# An antibody Fv against a cyanobacterial dethiobiotin synthetase

The surface this antibody covers is a patch of helices and connecting loops on a cyanobacterial protein identified as dethiobiotin synthetase. Exposed hydrophobic side chains lie there among charged residues and backbone groups available for hydrogen bonding. All structures and binding effects described here come from computational prediction, and none from a laboratory test.

Target sequence: MDFDTAHQFLLQQTLSSTDDQRETFIACLRRGKPPLPGQVTSLILALKVLDDGLKDEPVLDRTLLKALLVLIDDSTHLYRQGVAEGVFWPPLLADDLTRLRQSARTIMTGQTN

Starting antibody: VH: QVQLVQSGAEVKKPGSSVKVSCKASGYTISSYTIHWVRQAPGQGLEWIGWIYLLRDNTEYNEKFKGKATITADESTNTAYMELSSLRSEDTAVYYCARLSEGRALGYWGQGTLVTVSS VL: DIQMTQSPSTLSASVGDRVTITCRSSQSVTDAFGEKFLEWYQQKPGKAPKLLIYKASSLQSGVPARFSGSGSGTEFTLTISSLQPDDFATYYCFQSFSSPGTFGQGTKVEVK

Predicted starting complex, target first:
Amino acid sequence: MDFDTAHQFLLQQTLSSTDDQRETFIACLRRGKPPLPGQVTSLILALKVLDDGLKDEPVLDRTLLKALLVLIDDSTHLYRQGVAEGVFWPPLLADDLTRLRQSARTIMTGQTN
Amino acid sequence: QVQLVQSGAEVKKPGSSVKVSCKASGYTISSYTIHWVRQAPGQGLEWIGWIYLLRDNTEYNEKFKGKATITADESTNTAYMELSSLRSEDTAVYYCARLSEGRALGYWGQGTLVTVSS
Amino acid sequence: DIQMTQSPSTLSASVGDRVTITCRSSQSVTDAFGEKFLEWYQQKPGKAPKLLIYKASSLQSGVPARFSGSGSGTEFTLTISSLQPDDFATYYCFQSFSSPGTFGQGTKVEVK
């Protein structure tokens, strides 16, 4: 997965309209449904590719920041909302959201070795 | 003053179907999940599934897929569960329940006895 | 499916006794955010279940303070500190962590 593909995939899974993208990662969570098989794994991979490509960048694009905030804030909110409304999430979803949140935070903070 | 009132007891023959109703009052039925739970005579509780009308989402225990169909009608503030191809082992009390504060099943209907006999 | 096993299946007790019911799950019902998806219900013959405890240890409004819940991971306990006549009933644990939600087999608390 190259950088441009990872970037487009991240934006598609987090920022796309529900009308056109009913089965994206965030659309699934909004409907109280688990992400599709492979979505979380592909998002983790995409975030790794983006982190590597942005490691020395002093500024981040605003659209990228919106997508990262969806993974950090909106995904956790939708999970908790579903729990409060009686949704039975997959057992490992909370762990997956934590991994996505950590990866997104790493990109935003510009962590260096 | 949330209240769930279920339809009356039913006696059915094997192979037929039954539709149990659960009329809500004190809130709008689309705002919370409605769960269905059964209890066979002398047995424990068994979760069937739920509907969340606001999000157009329904989930079933795999054991009851093809047997139970859960629906709701916002205009009458009523949830329904239909059981198809009834057999004697479907004899049970069927409950509807709604979430309370803390996301647990704090509001229950009175139960509907469905008896399947030849 | 997550299996929920209660012990004991039946318990004979007298008014004033301390009663302890254990519920064990086949896997953790606590998520990575620390939320415990474990509830306790009381049921009397001919009646719908009544919620007692949610989130493993939170007491439902209107439930007497003699009821308490504890536990984490795979082992949970319902305690009645001093049994009252109104407490003779069947008690069920329930997990809502993973679909399908599952109940324990029940613990009947009956007069000694």

Antibody residues are marked HC (heavy chain) or LC (light chain) and numbered sequentially along each chain. Residues without a chain label belong to the target. Each variant is compared with the parent sequence, meaning the best design up to that point.

## HC CDR2 and the CDR3 loops

The first variant combines HC Asn57 to Asp, HC Leu99 to Ala and LC Gly101 to Ala. HC Asn57 hydrogen-bonds to Lys33 and the backbone of Arg31 and Gly32, HC Leu99 packs against Glu85 and Gly86, and LC Gly101 only grazes Phe88. The prediction for the three together is that binding goes up, and this variant becomes the parent sequence.

HC Asp57 trades the hydrogen bonds for a salt bridge with Lys33, HC Ala99 largely withdraws from the target, and LC Ala101 packs against Phe88. Nearby, HC Thr33 gains a backbone-to-backbone hydrogen bond with Glu85. The gain cannot be assigned to any one mutation.

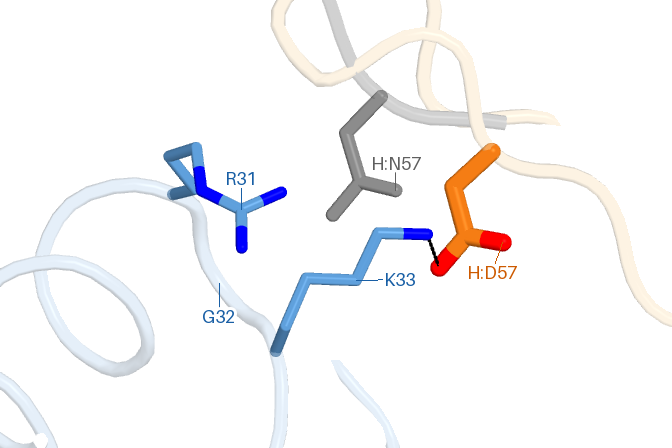
HC Asn57 to Asp beside Arg31, Gly32 and Lys33, with the old side chain in gray, the new one in orange and target residues in blue. Dashes in these pictures mark polar contacts in a single prediction; only those that persist from model to model count as bonds in the text.

HC Asp57 to Gly removes the side chain that pairs with Lys33. Against the parent sequence, it is predicted to lose heavily on binding. No reliable pose emerges. The lost charge pair or a more flexible loop may matter in this particular background, but neither explanation can be checked.

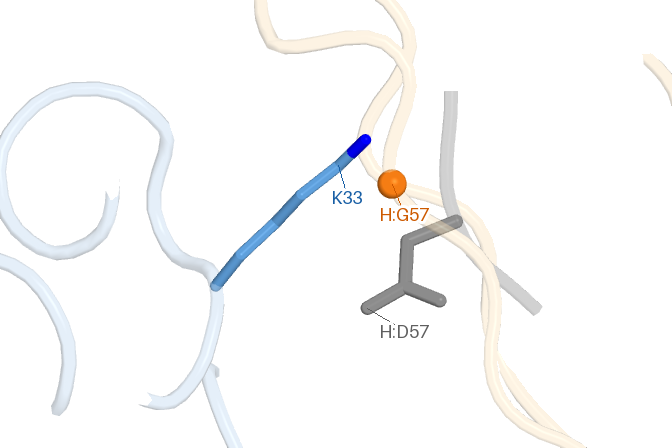
HC Asp57 to Gly beside Lys33.

HC Ser100 to Gln lengthens a CDR3 residue that only brushes Val83 and Ala84. According to the model, this probably impairs recognition of the target. The complex cannot be placed with confidence, so the contacts offer no explanation, though the loop may have little room for a longer side chain.

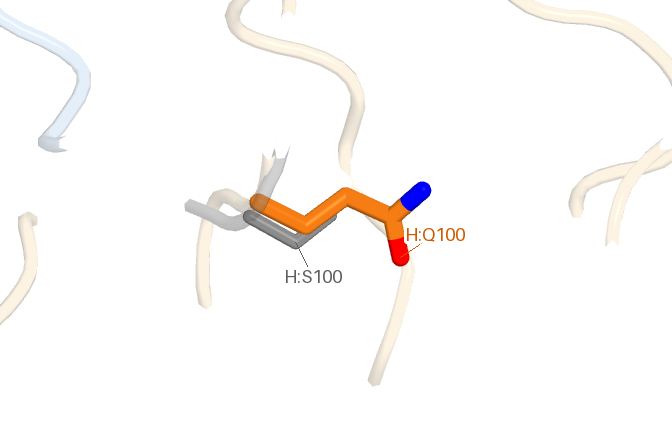
HC Ser100 to Gln, with no target residue close enough to be drawn.

## The light-chain loops

LC Phe33 to Tyr adds a hydroxyl to a CDR1 ring that rests on Thr76, Tyr79, Ala94 and Leu97. The computed call is that binding falls sharply, and the pose becomes uncertain. A hydroxyl is costly to take out of water, and this largely nonpolar surface may not repay that cost.

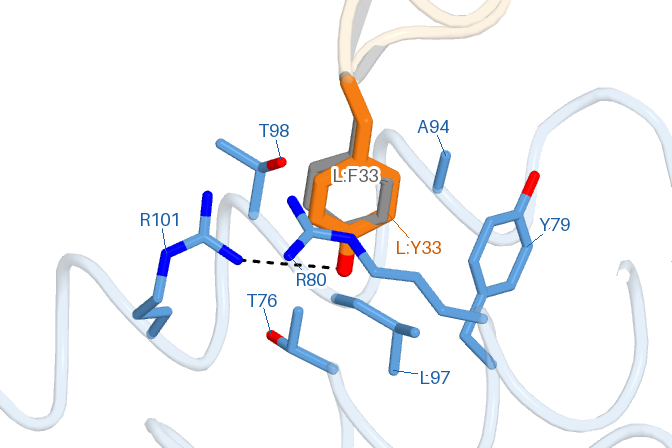
LC Phe33 to Tyr near Thr76, Tyr79, Ala94 and Leu97.

LC Ser99 to Asn changes a CDR3 residue in marginal contact with Phe88. The variant is predicted to tie with the parent sequence, which is retained. Asparagine stays just as marginal, suggesting that either small polar residue is tolerated and neither contributes much.

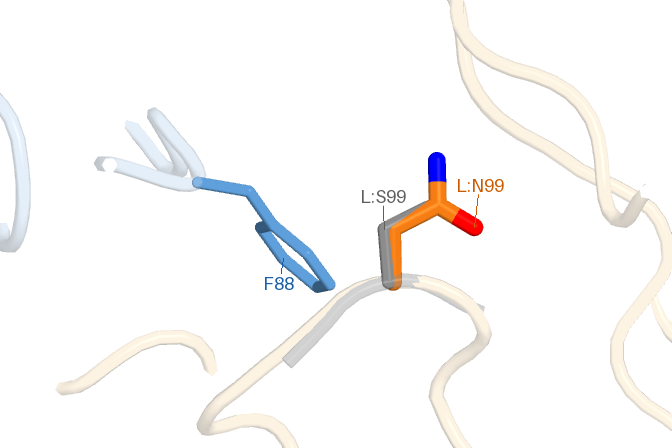
LC Ser99 to Asn beside Phe88.

LC Phe97 to Leu replaces the ring that lies against Pro91. By the model's estimate, recognition is severely impaired. There is no dependable pose to inspect, but proline rings stack well on aromatic faces, and branched leucine is plausibly a poor substitute.

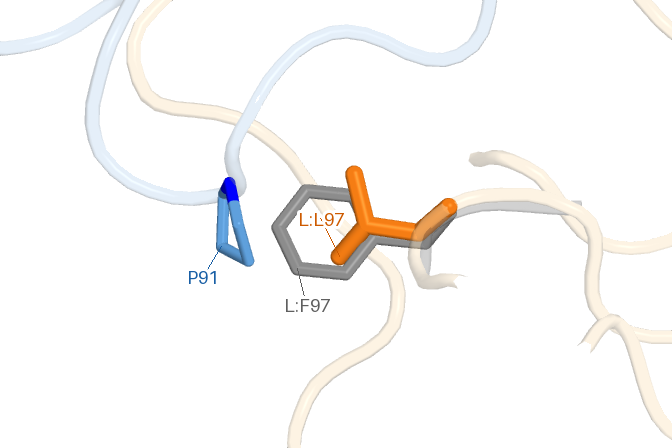
LC Phe97 to Leu beside Pro91.

## HC CDR3 and the CDR1 loops

HC Arg103 to Tyr alters a residue that packs along Val83, Gly86 and Phe88 and hydrogen-bonds to the backbone of Val87. Here the prediction is a steep drop in binding, with no trustworthy pose. Arginine offers a flexible stalk for packing and a tip rich in hydrogen-bond donors, a combination that a rigid ring probably cannot reproduce.

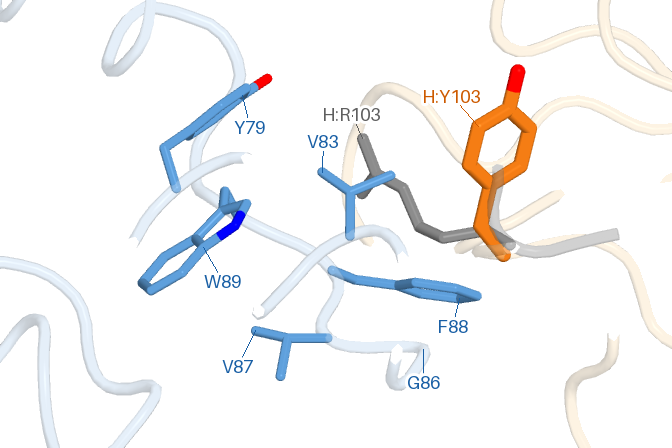
HC Arg103 to Tyr near Val83, Gly86, Val87 and Phe88.

Another variant joins HC Ser31 to His, HC Arg103 to Val and LC Asp31 to Ile. HC Ser31 hardly reaches Glu85, HC Arg103 has the contacts just described, and LC Asp31 hydrogen-bonds to Tyr79 and packs against Ala94. The combination is expected to bind far less well than the parent sequence, and its placement is unresolved. Two hydrogen-bonding side chains become purely hydrophobic, a plausible cause, although the individual effects cannot be separated.

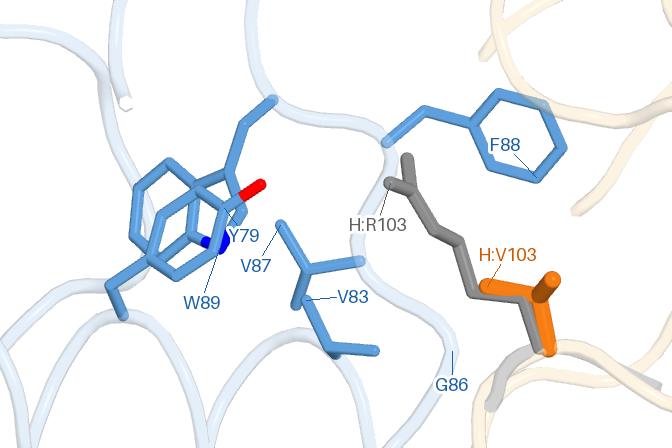
HC Arg103 to Val near Val83, Gly86, Val87 and Phe88, with the variant laid onto the earlier design's pose.

HC Ala99 to Asn puts an amide where a methyl group scarcely meets Glu85 and Gly86. In the model, this greatly enhances recognition, and the variant becomes the parent sequence.

HC Asn99 hydrogen-bonds to the backbone of Glu85, and HC Gly102 gains a backbone-to-backbone bond with Ala84. HC Thr33 gives up its backbone-to-backbone bond with Glu85, and some packing on Phe88 and Val83 is lost. The likely benefit is that CDR3 now fastens directly onto the end of a target helix, where backbone carbonyls typically lack partners within the helix.

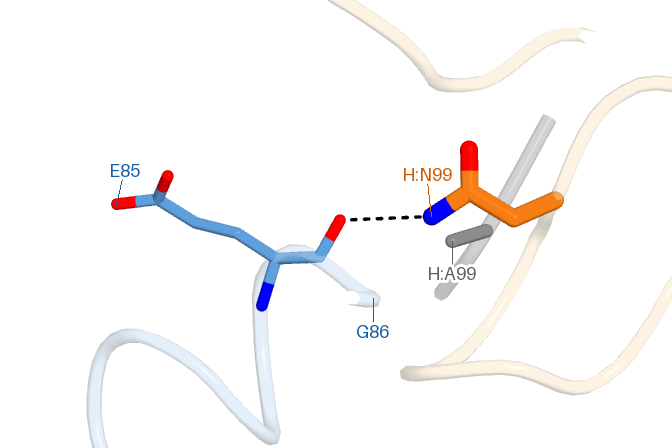
HC Ala99 to Asn beside Glu85 and Gly86.

LC Val29 to Ile enlarges a CDR1 residue with no lasting target contact. Predicted binding is flat, and the parent sequence stays. Isoleucine also makes no steady contact, and although HC Trp47 picks up packing on Phe88, that brings no evident benefit.

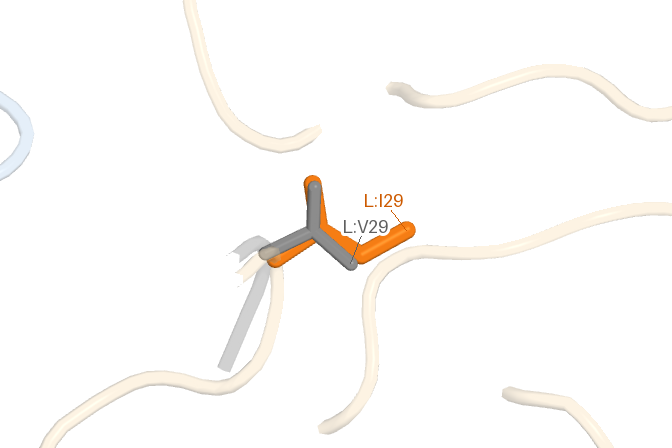
LC Val29 to Ile, with no target residue close enough to be drawn.

## HC CDR2 and the Lys33 loop

HC Asp57 to Gly is now made with HC Asn99 in place, again removing the salt bridge to Lys33. This time it is predicted to win on binding, and it is carried into the parent sequence.

HC Gly57 barely reaches Lys33 and HC Arg55 stops packing on Gly32, so the contacts do not explain the gain. The only difference from the earlier attempt is Asn in place of Ala at HC position 99. Perhaps a better-anchored CDR3 makes the salt bridge dispensable and lets CDR2 profit from glycine's flexibility.

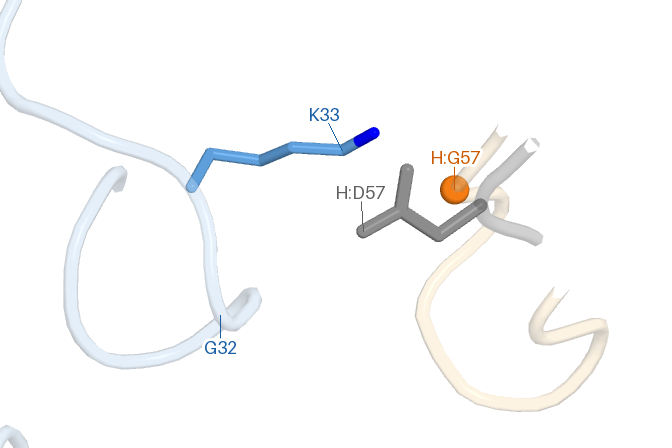
HC Asp57 to Gly beside Gly32 and Lys33.

HC Arg55 to Glu reverses the charge of a residue that forms a salt bridge with Glu85, hydrogen-bonds to the backbone of Arg30 and bonds through its own backbone to Lys33. The model indicates badly impaired recognition.

HC Glu55 merely packs against Lys33. HC Tyr52 also loses its packing on Glu85, and HC Asp56 its backbone bond to Lys33. A carboxylate cannot donate hydrogen bonds as arginine does and would repel Glu85, which probably unsettles the whole loop.

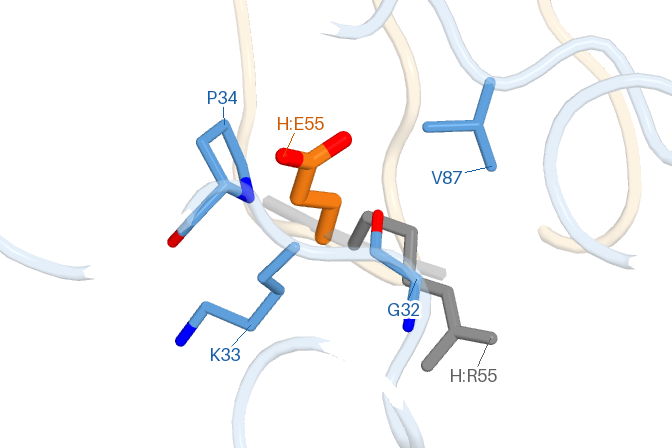
HC Arg55 to Glu near Gly32, Lys33, Pro34 and Val87, with the old binder laid onto the new pose.

## The surface around Glu85 and Pro91

LC Phe97 to Trp enlarges the ring that meets Pro91. The computed verdict is that binding goes down. Tryptophan still packs on Pro91 but finds no new partner, so the contacts leave the loss unexplained. Together with the leucine variant, it suggests that both the size and the shape of phenylalanine matter.

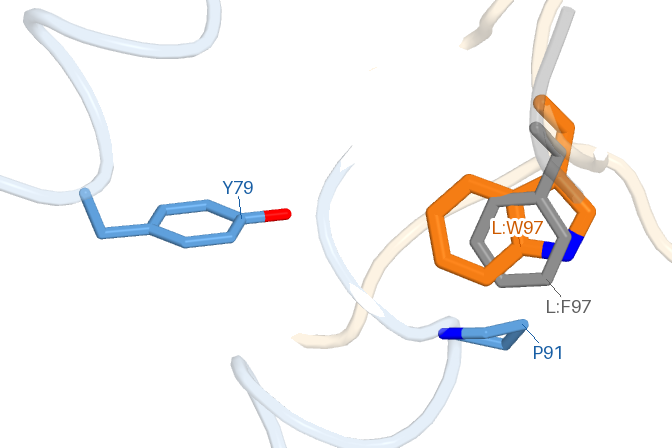
LC Phe97 to Trp near Tyr79 and Pro91.

HC Asn99 to Leu restores the starting residue in place of the amide bonded to the Glu85 backbone. It is predicted to lose to the parent sequence by a wide margin.

Leucine packs on Glu85 but cannot supply the hydrogen bond. HC Arg103 gains contacts with Val83 and HC Trp47 with Phe88, while HC Asp56 loses its bond to Lys33 and LC Asp31 its packing on Ala94. Since asparagine outperforms both alanine and leucine, its polar group is probably what counts.

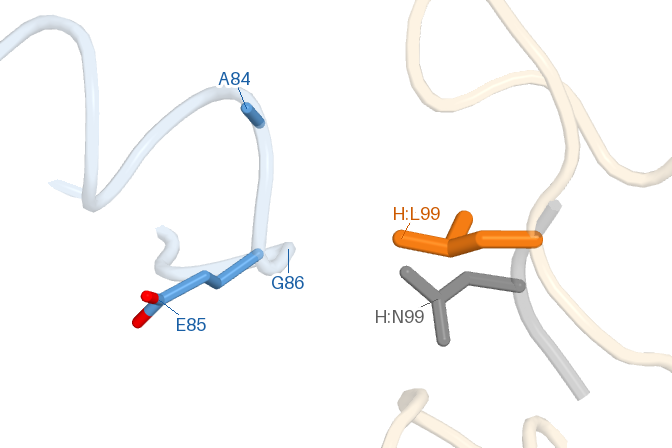
HC Asn99 to Leu beside Ala84, Glu85 and Gly86.

LC Phe33 to Leu, LC Phe37 to Leu and LC Ser98 to Thr come together in one variant. LC Phe33 covers Thr76, Tyr79 and Ala94, LC Phe37 rests on Val83, and LC Ser98 skims Phe88 and Pro91. Modelled recognition is greatly weakened, and no convincing pose is found. Removing two rings may leave the helical face poorly covered, but no single mutation can be blamed.

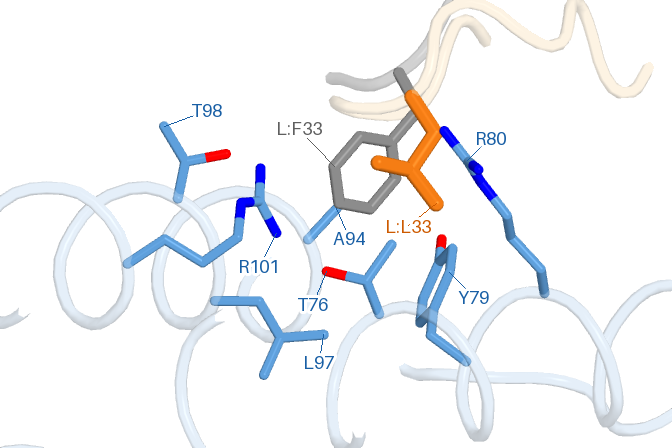
LC Phe33 to Leu near Thr76, Tyr79, Ala94 and Leu97.

HC Arg55 to Pro changes both side chain and backbone at the residue linking Arg30, Lys33 and Glu85. The call from the model is much weaker binding, with the pose left in doubt. Proline has no positive charge and no backbone NH, and it restricts the loop. As with glutamate, the loss of arginine's polar network is a likely cause.

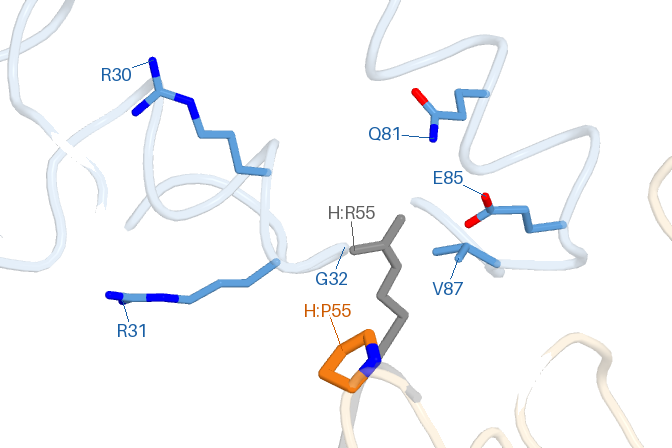
HC Arg55 to Pro near Arg30, Arg31, Gly32 and Glu85.

HC Gly102 to Ser is combined with LC Phe33 to Tyr and LC Ser98 to Lys. HC Gly102 makes the backbone bond to Ala84, LC Phe33 packs on Thr76, Tyr79 and Ala94, and LC Ser98 lies at the fringe of Phe88 and Pro91. Against the parent sequence, the set is predicted to lose on binding.

HC Ser102 packs on Val83 and bonds to its backbone instead of Ala84. LC Tyr33 keeps the packing and adds a hydrogen bond to Thr76, LC Lys98 packs on Pro91, and HC Trp47 meets Phe88. Tyrosine can therefore be accommodated in this setting. The new contacts may not repay the lost Ala84 bond or the burial of polar groups, but the cause is not isolated.

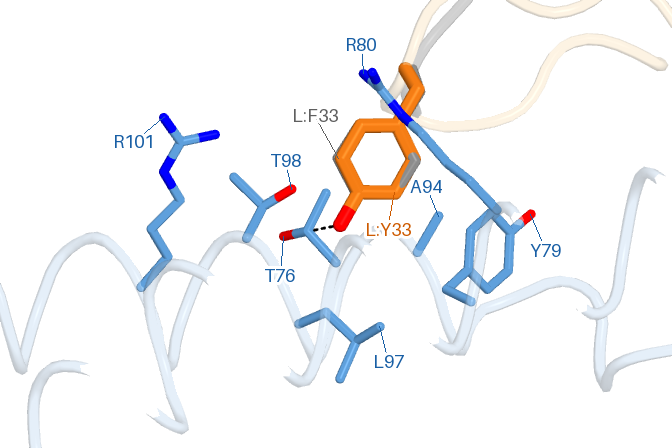
LC Phe33 to Tyr near Thr76, Tyr79, Ala94 and Leu97.

## What the target wants

The best design differs from the start by HC Asn57 to Gly, HC Leu99 to Asn and LC Gly101 to Ala. It is predicted to bind far better, through a confidently modelled interface.

Final antibody: VH: QVQLVQSGAEVKKPGSSVKVSCKASGYTISSYTIHWVRQAPGQGLEWIGWIYLLRDGTEYNEKFKGKATITADESTNTAYMELSSLRSEDTAVYYCARNSEGRALGYWGQGTLVTVSS VL: DIQMTQSPSTLSASVGDRVTITCRSSQSVTDAFGEKFLEWYQQKPGKAPKLLIYKASSLQSGVPARFSGSGSGTEFTLTISSLQPDDFATYYCFQSFSSPATFGQGTKVEVK

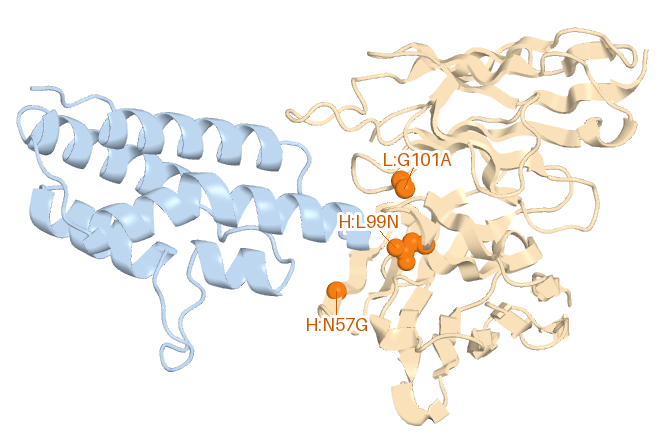
The whole final complex, with the target in pale blue, the binder in pale orange and side chains that differ from the start as orange spheres.

The predictions favor a heavy chain that hydrogen-bonds to the target backbone from Ala84 to Val87, with a short amide at HC Asn99 and a long, flexible donor at HC Arg103. HC Gly102 bonds to Ala84, though its importance is not tested alone. They also favor a positive charge at HC Arg55, bridging Glu85 and the backbone of Arg30. Glycine is preferred to aspartate at HC position 57 only once HC Asn99 is present.

In the light chain, the predictions favor LC Phe97 against Pro91 and LC Phe33 against Thr76, Tyr79 and Ala94. LC Phe37 on Val83 and LC Asp31 on Tyr79 are retained, with support only from combined mutations. LC Val29 and LC Ser99 tolerate conservative changes.

The changes to avoid, by these predictions, are an acid or proline at HC position 55, a nonpolar residue at HC position 99, glutamine at HC position 100, tyrosine at HC position 103 or LC position 33, and leucine or tryptophan at LC position 97.